Mutating a minibinder against Branchiostoma fatty acid-binding protein 9-like

The target was fatty acid-binding protein 9-like from the lancelet Branchiostoma. The site combined part of a helix with neighbouring strands and loops, presenting hydrophobic side chains among charged residues and exposed backbone.

Target sequence: MSIADHNGTWKQISAENFLPLLDVIGVSDEVRGRFKANDAALVTSVAVEGDTVTWTTGTQTGITISKNTYNWGQEFEEASLDGKRRMTVHTYEGGSKILTVIPNFDGQGTPMNMTREVVDGKKVVIISFKGITANLIYEKV

Starting binder, 81 residues: SLREELSEAYKKGKDDEEFAKAALEIVDRILEEYKKDPELAKAVDMEEELEKVKNEPFPKADVFFALYMAIAKMEYARARR

Predicted structure:
Amino acid sequence: MSIADHNGTWKQISAENFLPLLDVIGVSDEVRGRFKANDAALVTSVAVEGDTVTWTTGTQTGITISKNTYNWGQEFEEASLDGKRRMTVHTYEGGSKILTVIPNFDGQGTPMNMTREVVDGKKVVIISFKGITANLIYEKV
Amino acid sequence: SLREELSEAYKKGKDDEEFAKAALEIVDRILEEYKKDPELAKAVDMEEELEKVKNEPFPKADVFFALYMAIAKMEYARARR
């Protein structure tokens, strides 16, 4: 089990409590529809050199959507999929497990927590915000 | 706004070709903004991806992702000025 397990093309196969999570986040109907539809798989490319991580998300057709370089345990300003930039910390928890904390997700001091892990060929993403916990499962395609 | 126009185009497009045609106007407007503001273009760093979308066929969802991110980054960069 390693961080390299995140590499690949992933399609969402389940999304427990995700719509309630999006409600408390306050995303627009368009963004909500995009996350629900999941019509296109996303490609993750992750490279680790020492404590430095380069995490790239793109389409299967070769369009890079985001690319972030960061160090484990260090805050940096990360672009979120809603177009805002937020101070974010990614921490390596061993194996393929990553803990992410956005200490001030809503600008009001409320944190968002996320874990990502690859278990038995599936990517498990757990997101918690304002008392809602969503569990998203992805399958490698 | 560009964000609202992208969303409207995505809703109206029934297939990849129809959405791509509607999205081209948005791509051209973003690229024109980059010509007027090279610092903005550098901060967003998506000109290559937008040129790909303009010149090659891509699935509807891929085009949406690229444009959504380009608009989001542009809005953020402008707000920080």

All structures and outcomes here were computed, with no measured affinities behind them.

At the start, the binder's helix 5 lay across target Val31, Arg34, Ile65 and Leu81. Helix 4 and the loop after it met the target's Thr61 to Thr64 loop, while helix 1 reached target Glu30.

1. Y10L/K11E/F65H made predicted binding weaker than for the starting design. No reliable pose emerged, so only the old contacts offered clues. In helix 1, Tyr10 had no steady contact, but Lys11 had a salt bridge to target Glu30, which a glutamate would tend to repel. In helix 5, Phe65 had packed against target Arg34 and Ile65, and histidine may have been too polar there.

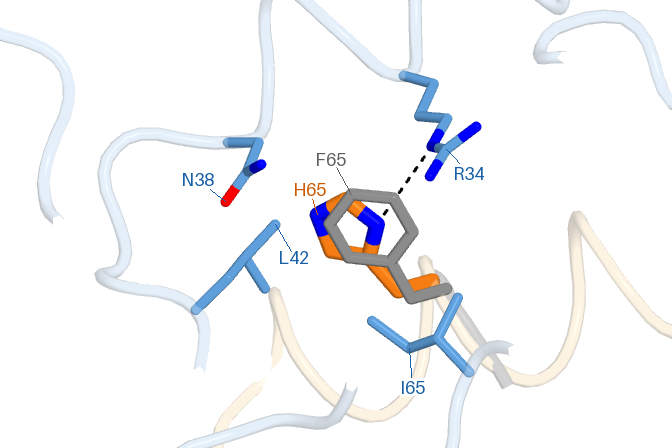
F65H near target Arg34, Asn38, Leu42 and Ile65, with the old side chain gray, the new one orange and target residues blue. In every panel, a dashed line is a polar contact in that particular model; some don't hold up in repeat predictions, and the text doesn't count them.

2. E49K/F64L/F65P was predicted to destabilize the complex, leaving its geometry uncertain. Glu49 in helix 4 had hydrogen bonded to the backbone of target Thr64, and both phenylalanines had rested on target Arg34. Reversing the charge or removing the rings could have hurt, and proline may also have distorted helix 5.

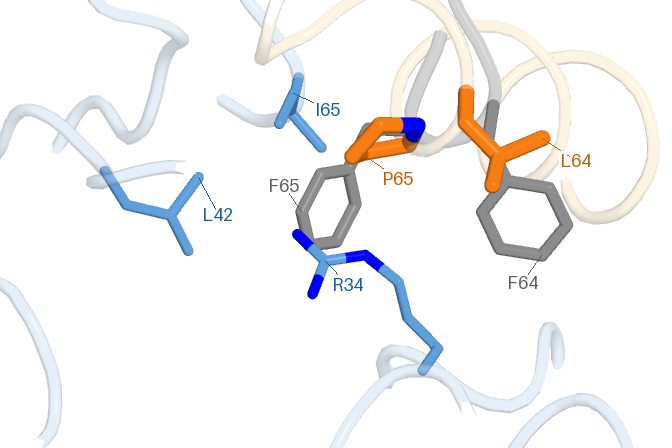
F65P and F64L, with the variant laid onto the earlier pose, beside target Arg34, Leu42 and Ile65.

3. With E49Y/K52G/F64S, predicted binding was weaker, and the binder could not be placed with confidence. Glu49 and Lys52 had bonded to the backbone of target Thr64 and Gly62, respectively. Glycine has no side chain to span that gap, and serine offers target Arg34 little surface, so both patches probably suffered.

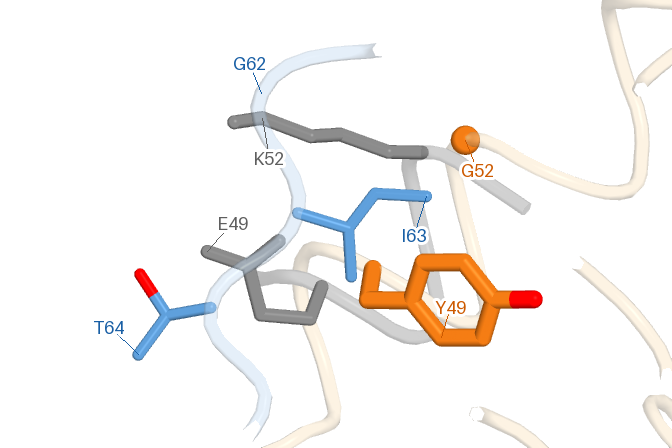
E49Y and K52G beside target Gly62, Ile63 and Thr64.

4. M46L/F65L also weakened predicted binding, so the starting design remained the current lead. Met46 in helix 4 had only grazed target Thr64, making the loss of the Phe65 ring from target Arg34 and Ile65 the likelier cause, though there was no dependable pose to check.

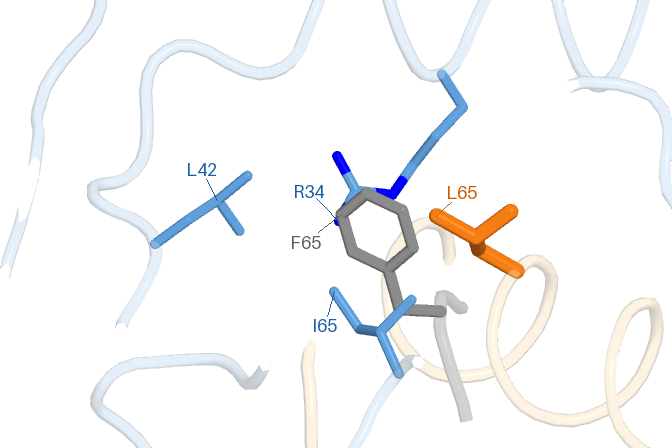
F65L near target Arg34, Leu42 and Ile65.

5. F64H/F65W/Y68F made predicted binding far stronger and became the current lead. All three sat in helix 5. His64 kept the packing on target Arg34 and added a hydrogen bond to it. Trp65 retained target Arg34 and Ile65 while reaching Leu42, and Phe68 kept target Val31 but traded Leu81 and Asp82 for Arg34. Binder Ser7 lost its hydrogen bond to target Glu30. A broader ring on the hydrophobic surface and a polar partner for the arginine plausibly helped, but no mutation was tested alone.

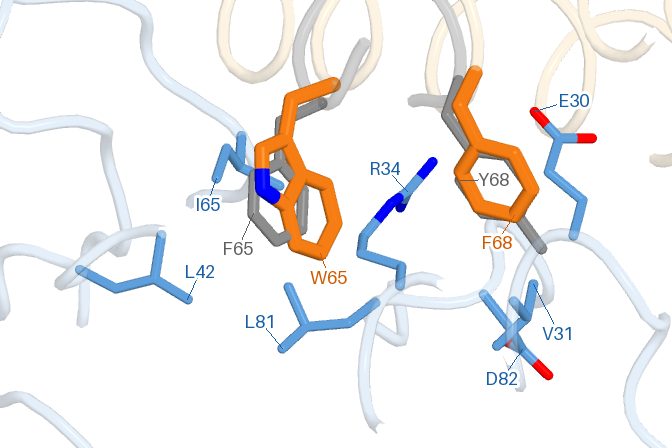
F65W and Y68F among target Val31, Arg34, Leu42, Ile65, Leu81 and Asp82.

6. A43Y/F68Y/K73R was predicted to stabilize the complex further and was carried forward. In helix 3, where alanine had made no lasting contact, Tyr43 lay against target Arg85 and hydrogen bonded to it, including through backbone. Arg73 in helix 5 stayed against target Gly83 and added a bond to the Ile65 backbone. Tyr68 touched target Val31 and Arg34 just as Phe68 had, so the new polar contacts seemed the better explanation.

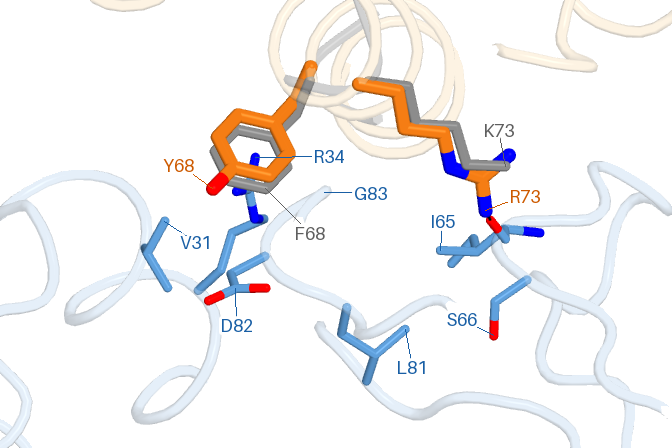
F68Y and K73R with target Val31, Arg34, Ile65 and Gly83.

7. After E49L/W65M/R80N, predicted binding was far weaker than for the current lead, with no trustworthy pose. Leucine's side chain could not replace the Glu49 bond to target Thr64, and methionine lacked the flat face that Trp65 had set against target Arg34 and Ile65. Neutral asparagine also could not keep the salt bridge from Arg80, late in helix 5, to target Glu77.

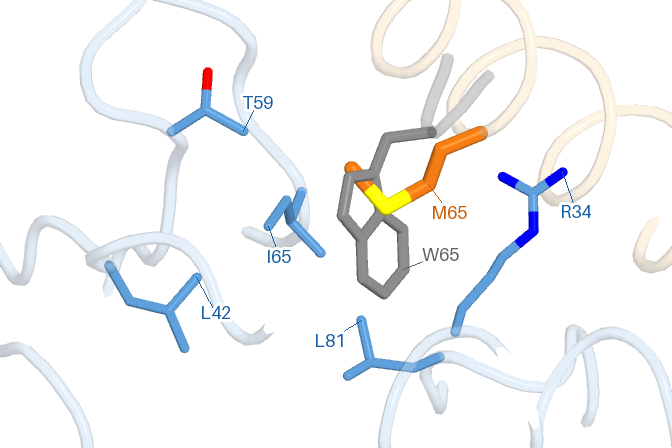
W65M near target Arg34, Leu42, Thr59, Ile65 and Leu81.

8. Y43A/H64F/W65F restored three starting residues and was predicted to destabilize the complex greatly. Ala43 only brushed target Arg85. Phe64 packed on target Arg34 but lacked the hydrogen bonds that His64 made to Glu30 and Arg34 in the current lead. Phe65 still met target Arg34 and Ile65, while binder Tyr68 slipped off Arg34. Lost polar contacts and a smaller ring may both have contributed.

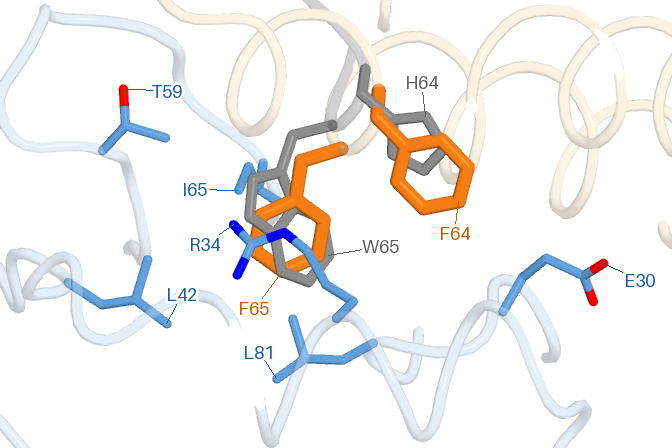
W65F and H64F beside target Glu30, Arg34, Leu42 and Ile65.

9. E49R/V53E/F58W gave much weaker predicted binding and no well-defined complex. All three positions had faced one target loop: Glu49 at Thr64, Val53 in helix 4 lightly at Ile63, and the binder's loop residue Phe58 at Thr61 and Ile63. Extra bulk, or a charge beside the isoleucine, may have spoiled that fit.

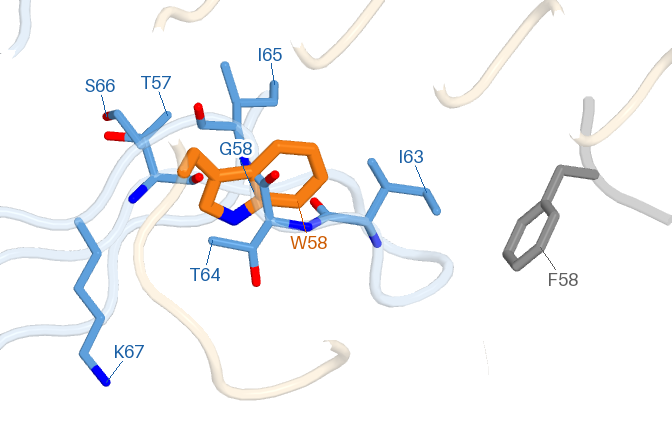
F58W, with the variant laid onto the earlier pose, near target Thr57, Gly58, Ile63, Thr64 and Ile65.

10. For M46L/W65L/Y76D, predicted binding was far weaker. Leu46 made no steady contact, and Leu65 kept target Ile65 but lost Arg34. Asp76 in helix 5 still touched target Lys84 and bonded to the Arg85 backbone, but gave up tyrosine's packing on Arg85. Binder Arg80 gained packing and a backbone bond there, whereas Lys52 left target Ile63 and Met69 left target Leu81. Reduced coverage at position 65 was a plausible cause.

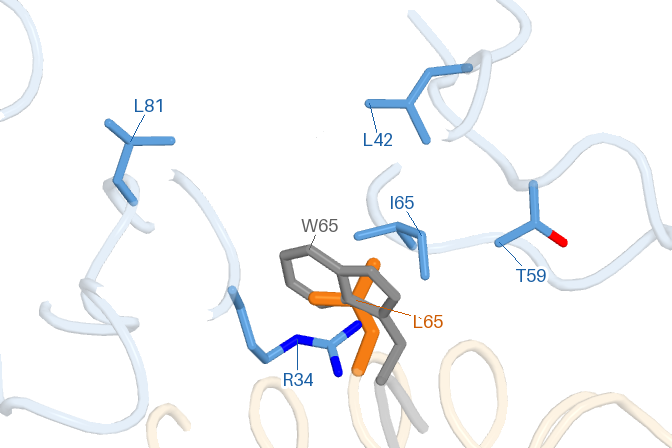
W65L among target Arg34, Leu42, Thr59, Ile65 and Leu81.

11. H64F/W65L was predicted to destabilize the complex severely. Phe64 lay on target Arg34 without histidine's hydrogen bonds. Leu65 touched target Phe35 and Ile65, but neither it nor binder Tyr68 held on to Arg34. Together with step 8, this suggested that the His64 and Trp65 pair supplied more than hydrophobicity.

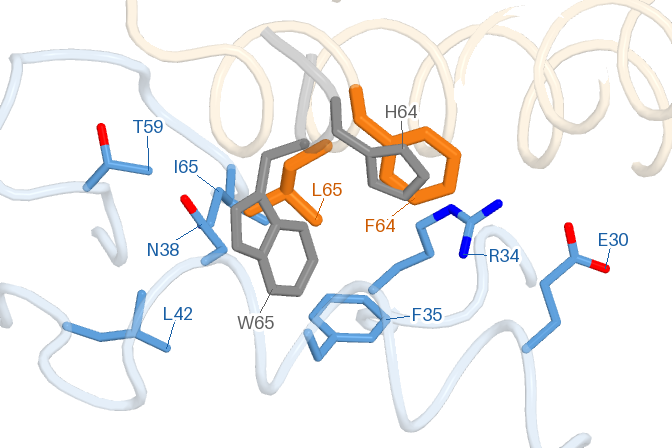
W65L and H64F near target Glu30, Arg34, Phe35 and Ile65.

12. V53H/W65V left predicted binding much weaker and the binder's placement unresolved. Short, branched valine probably could not span target Arg34 and Ile65 as tryptophan had, and it is a poor helix former. Histidine may also have crowded target Ile63, which Val53 had only skimmed.

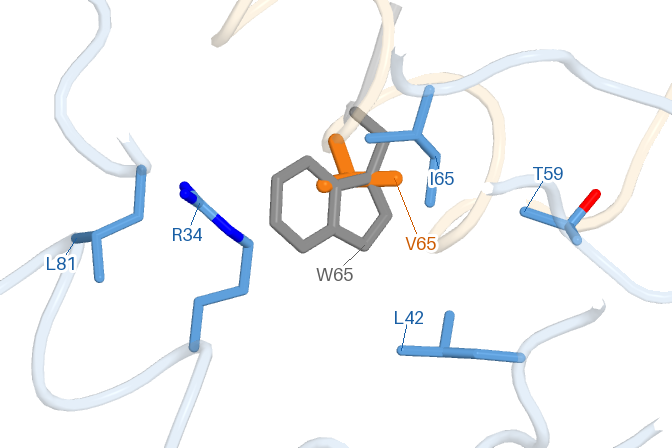
W65V beside target Arg34, Leu42, Thr59, Ile65 and Leu81.

13. E49H/W65Q/R80D sharply weakened predicted binding, and no convincing pose was found. Glutamine put a polar amide where the indole had covered target Ile65, and aspartate replaced the positive partner of target Glu77 with a like charge. The Glu49 bond to target Thr64 was at risk too, so the blame could not be divided.

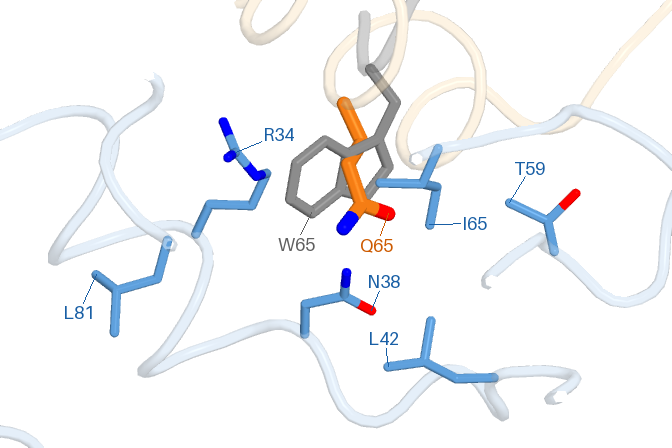
W65Q near target Arg34, Asn38, Leu42 and Ile65.

14. With P59Y/Y68R/A72I, the complex was predicted to be far less stable. Tyr59 in the binder's loop met target Thr61 as proline had, and Ile72 in helix 5 packed on target Gly83, which alanine had hardly reached. Arg68 formed a salt bridge with target Glu30 but abandoned Val31 and Arg34. Elsewhere, helix 5 gained packing on target Thr59, Ile63 and Gly83, while binder Lys52 lost Ile63. The gains may not have repaid the missing ring at position 68.

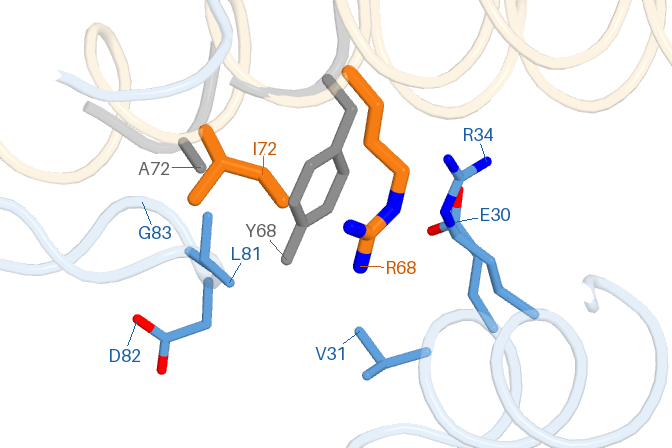
Y68R and A72I with target Glu30, Val31, Arg34, Asp82 and Gly83.

15. E49D/V53A made predicted binding far weaker, with no reliable pose. Aspartate kept the charge but, one methylene shorter, may have fallen short of the target Thr64 backbone. Alanine trimmed a side chain that had lightly touched target Ile63 and might also have supported the binder's own fold.

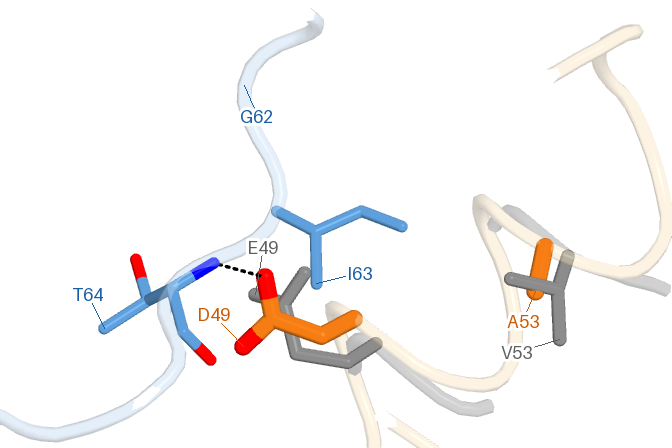
E49D and V53A beside target Gly62, Ile63 and Thr64.

16. G13Y/Y76D gave stronger predicted binding and became the current lead. Position 13, in a binder loop, had no steady target contact before or after. Asp76 kept the contact with target Lys84 and the bond to the Arg85 backbone, to which binder Arg80 now bonded too. Tyr43 lost a hydrogen bond to target Arg85, and His64 lost its bond to target Glu30. An acid may suit those basic neighbours, but the contacts did not clearly explain the gain, and Y76D had also been part of the much poorer variant in step 10.

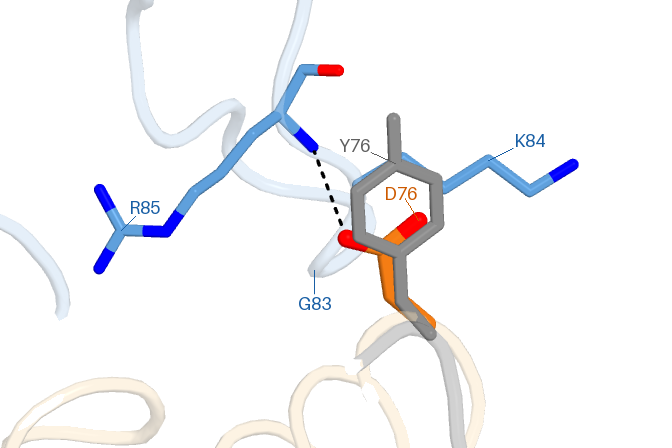
Y76D near target Gly83, Lys84 and Arg85.

The design from step 16 was the best overall, with a confidently modelled interface and far stronger predicted binding than the start. It carried G13Y/A43Y/F64H/F65W/K73R/Y76D, position 68 having returned to tyrosine.

Final sequence: SLREELSEAYKKYKDDEEFAKAALEIVDRILEEYKKDPELAKYVDMEEELEKVKNEPFPKADVHWALYMAIARMEDARARR

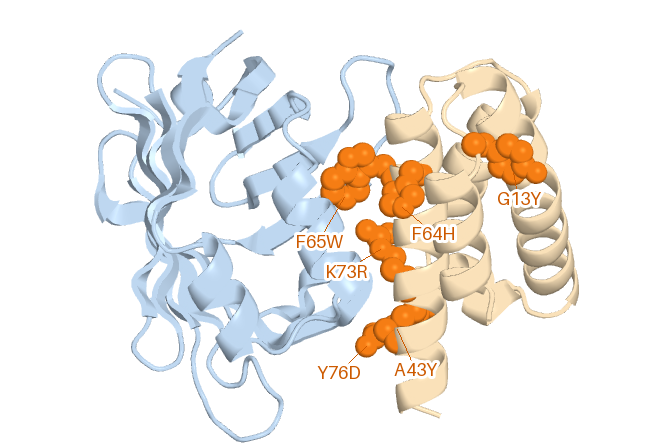
The whole final complex, with the target pale blue, the binder pale orange and side chains that differ from the start as orange spheres.

The predictions favored an aromatic cluster on helix 5: tryptophan at 65 across target Arg34 and Ile65, histidine at 64 beside Arg34, and tyrosine or phenylalanine at 68 over Val31. Along the target's Thr59 to Thr64 stretch, every lead kept binder Glu49, Lys52 and Asp62 for hydrogen bonding and Phe58 and Pro59 for packing. Around target Gly83 to Arg85, the favored set was binder Tyr43, Arg73, Asp76 and Arg80, with Arg80 also pairing with target Glu77.

The predictions argued against smaller or nonaromatic residues at 65, arginine at 68, and replacing Glu49 or Arg80. Since every step changed several residues, these preferences were inferred from combinations.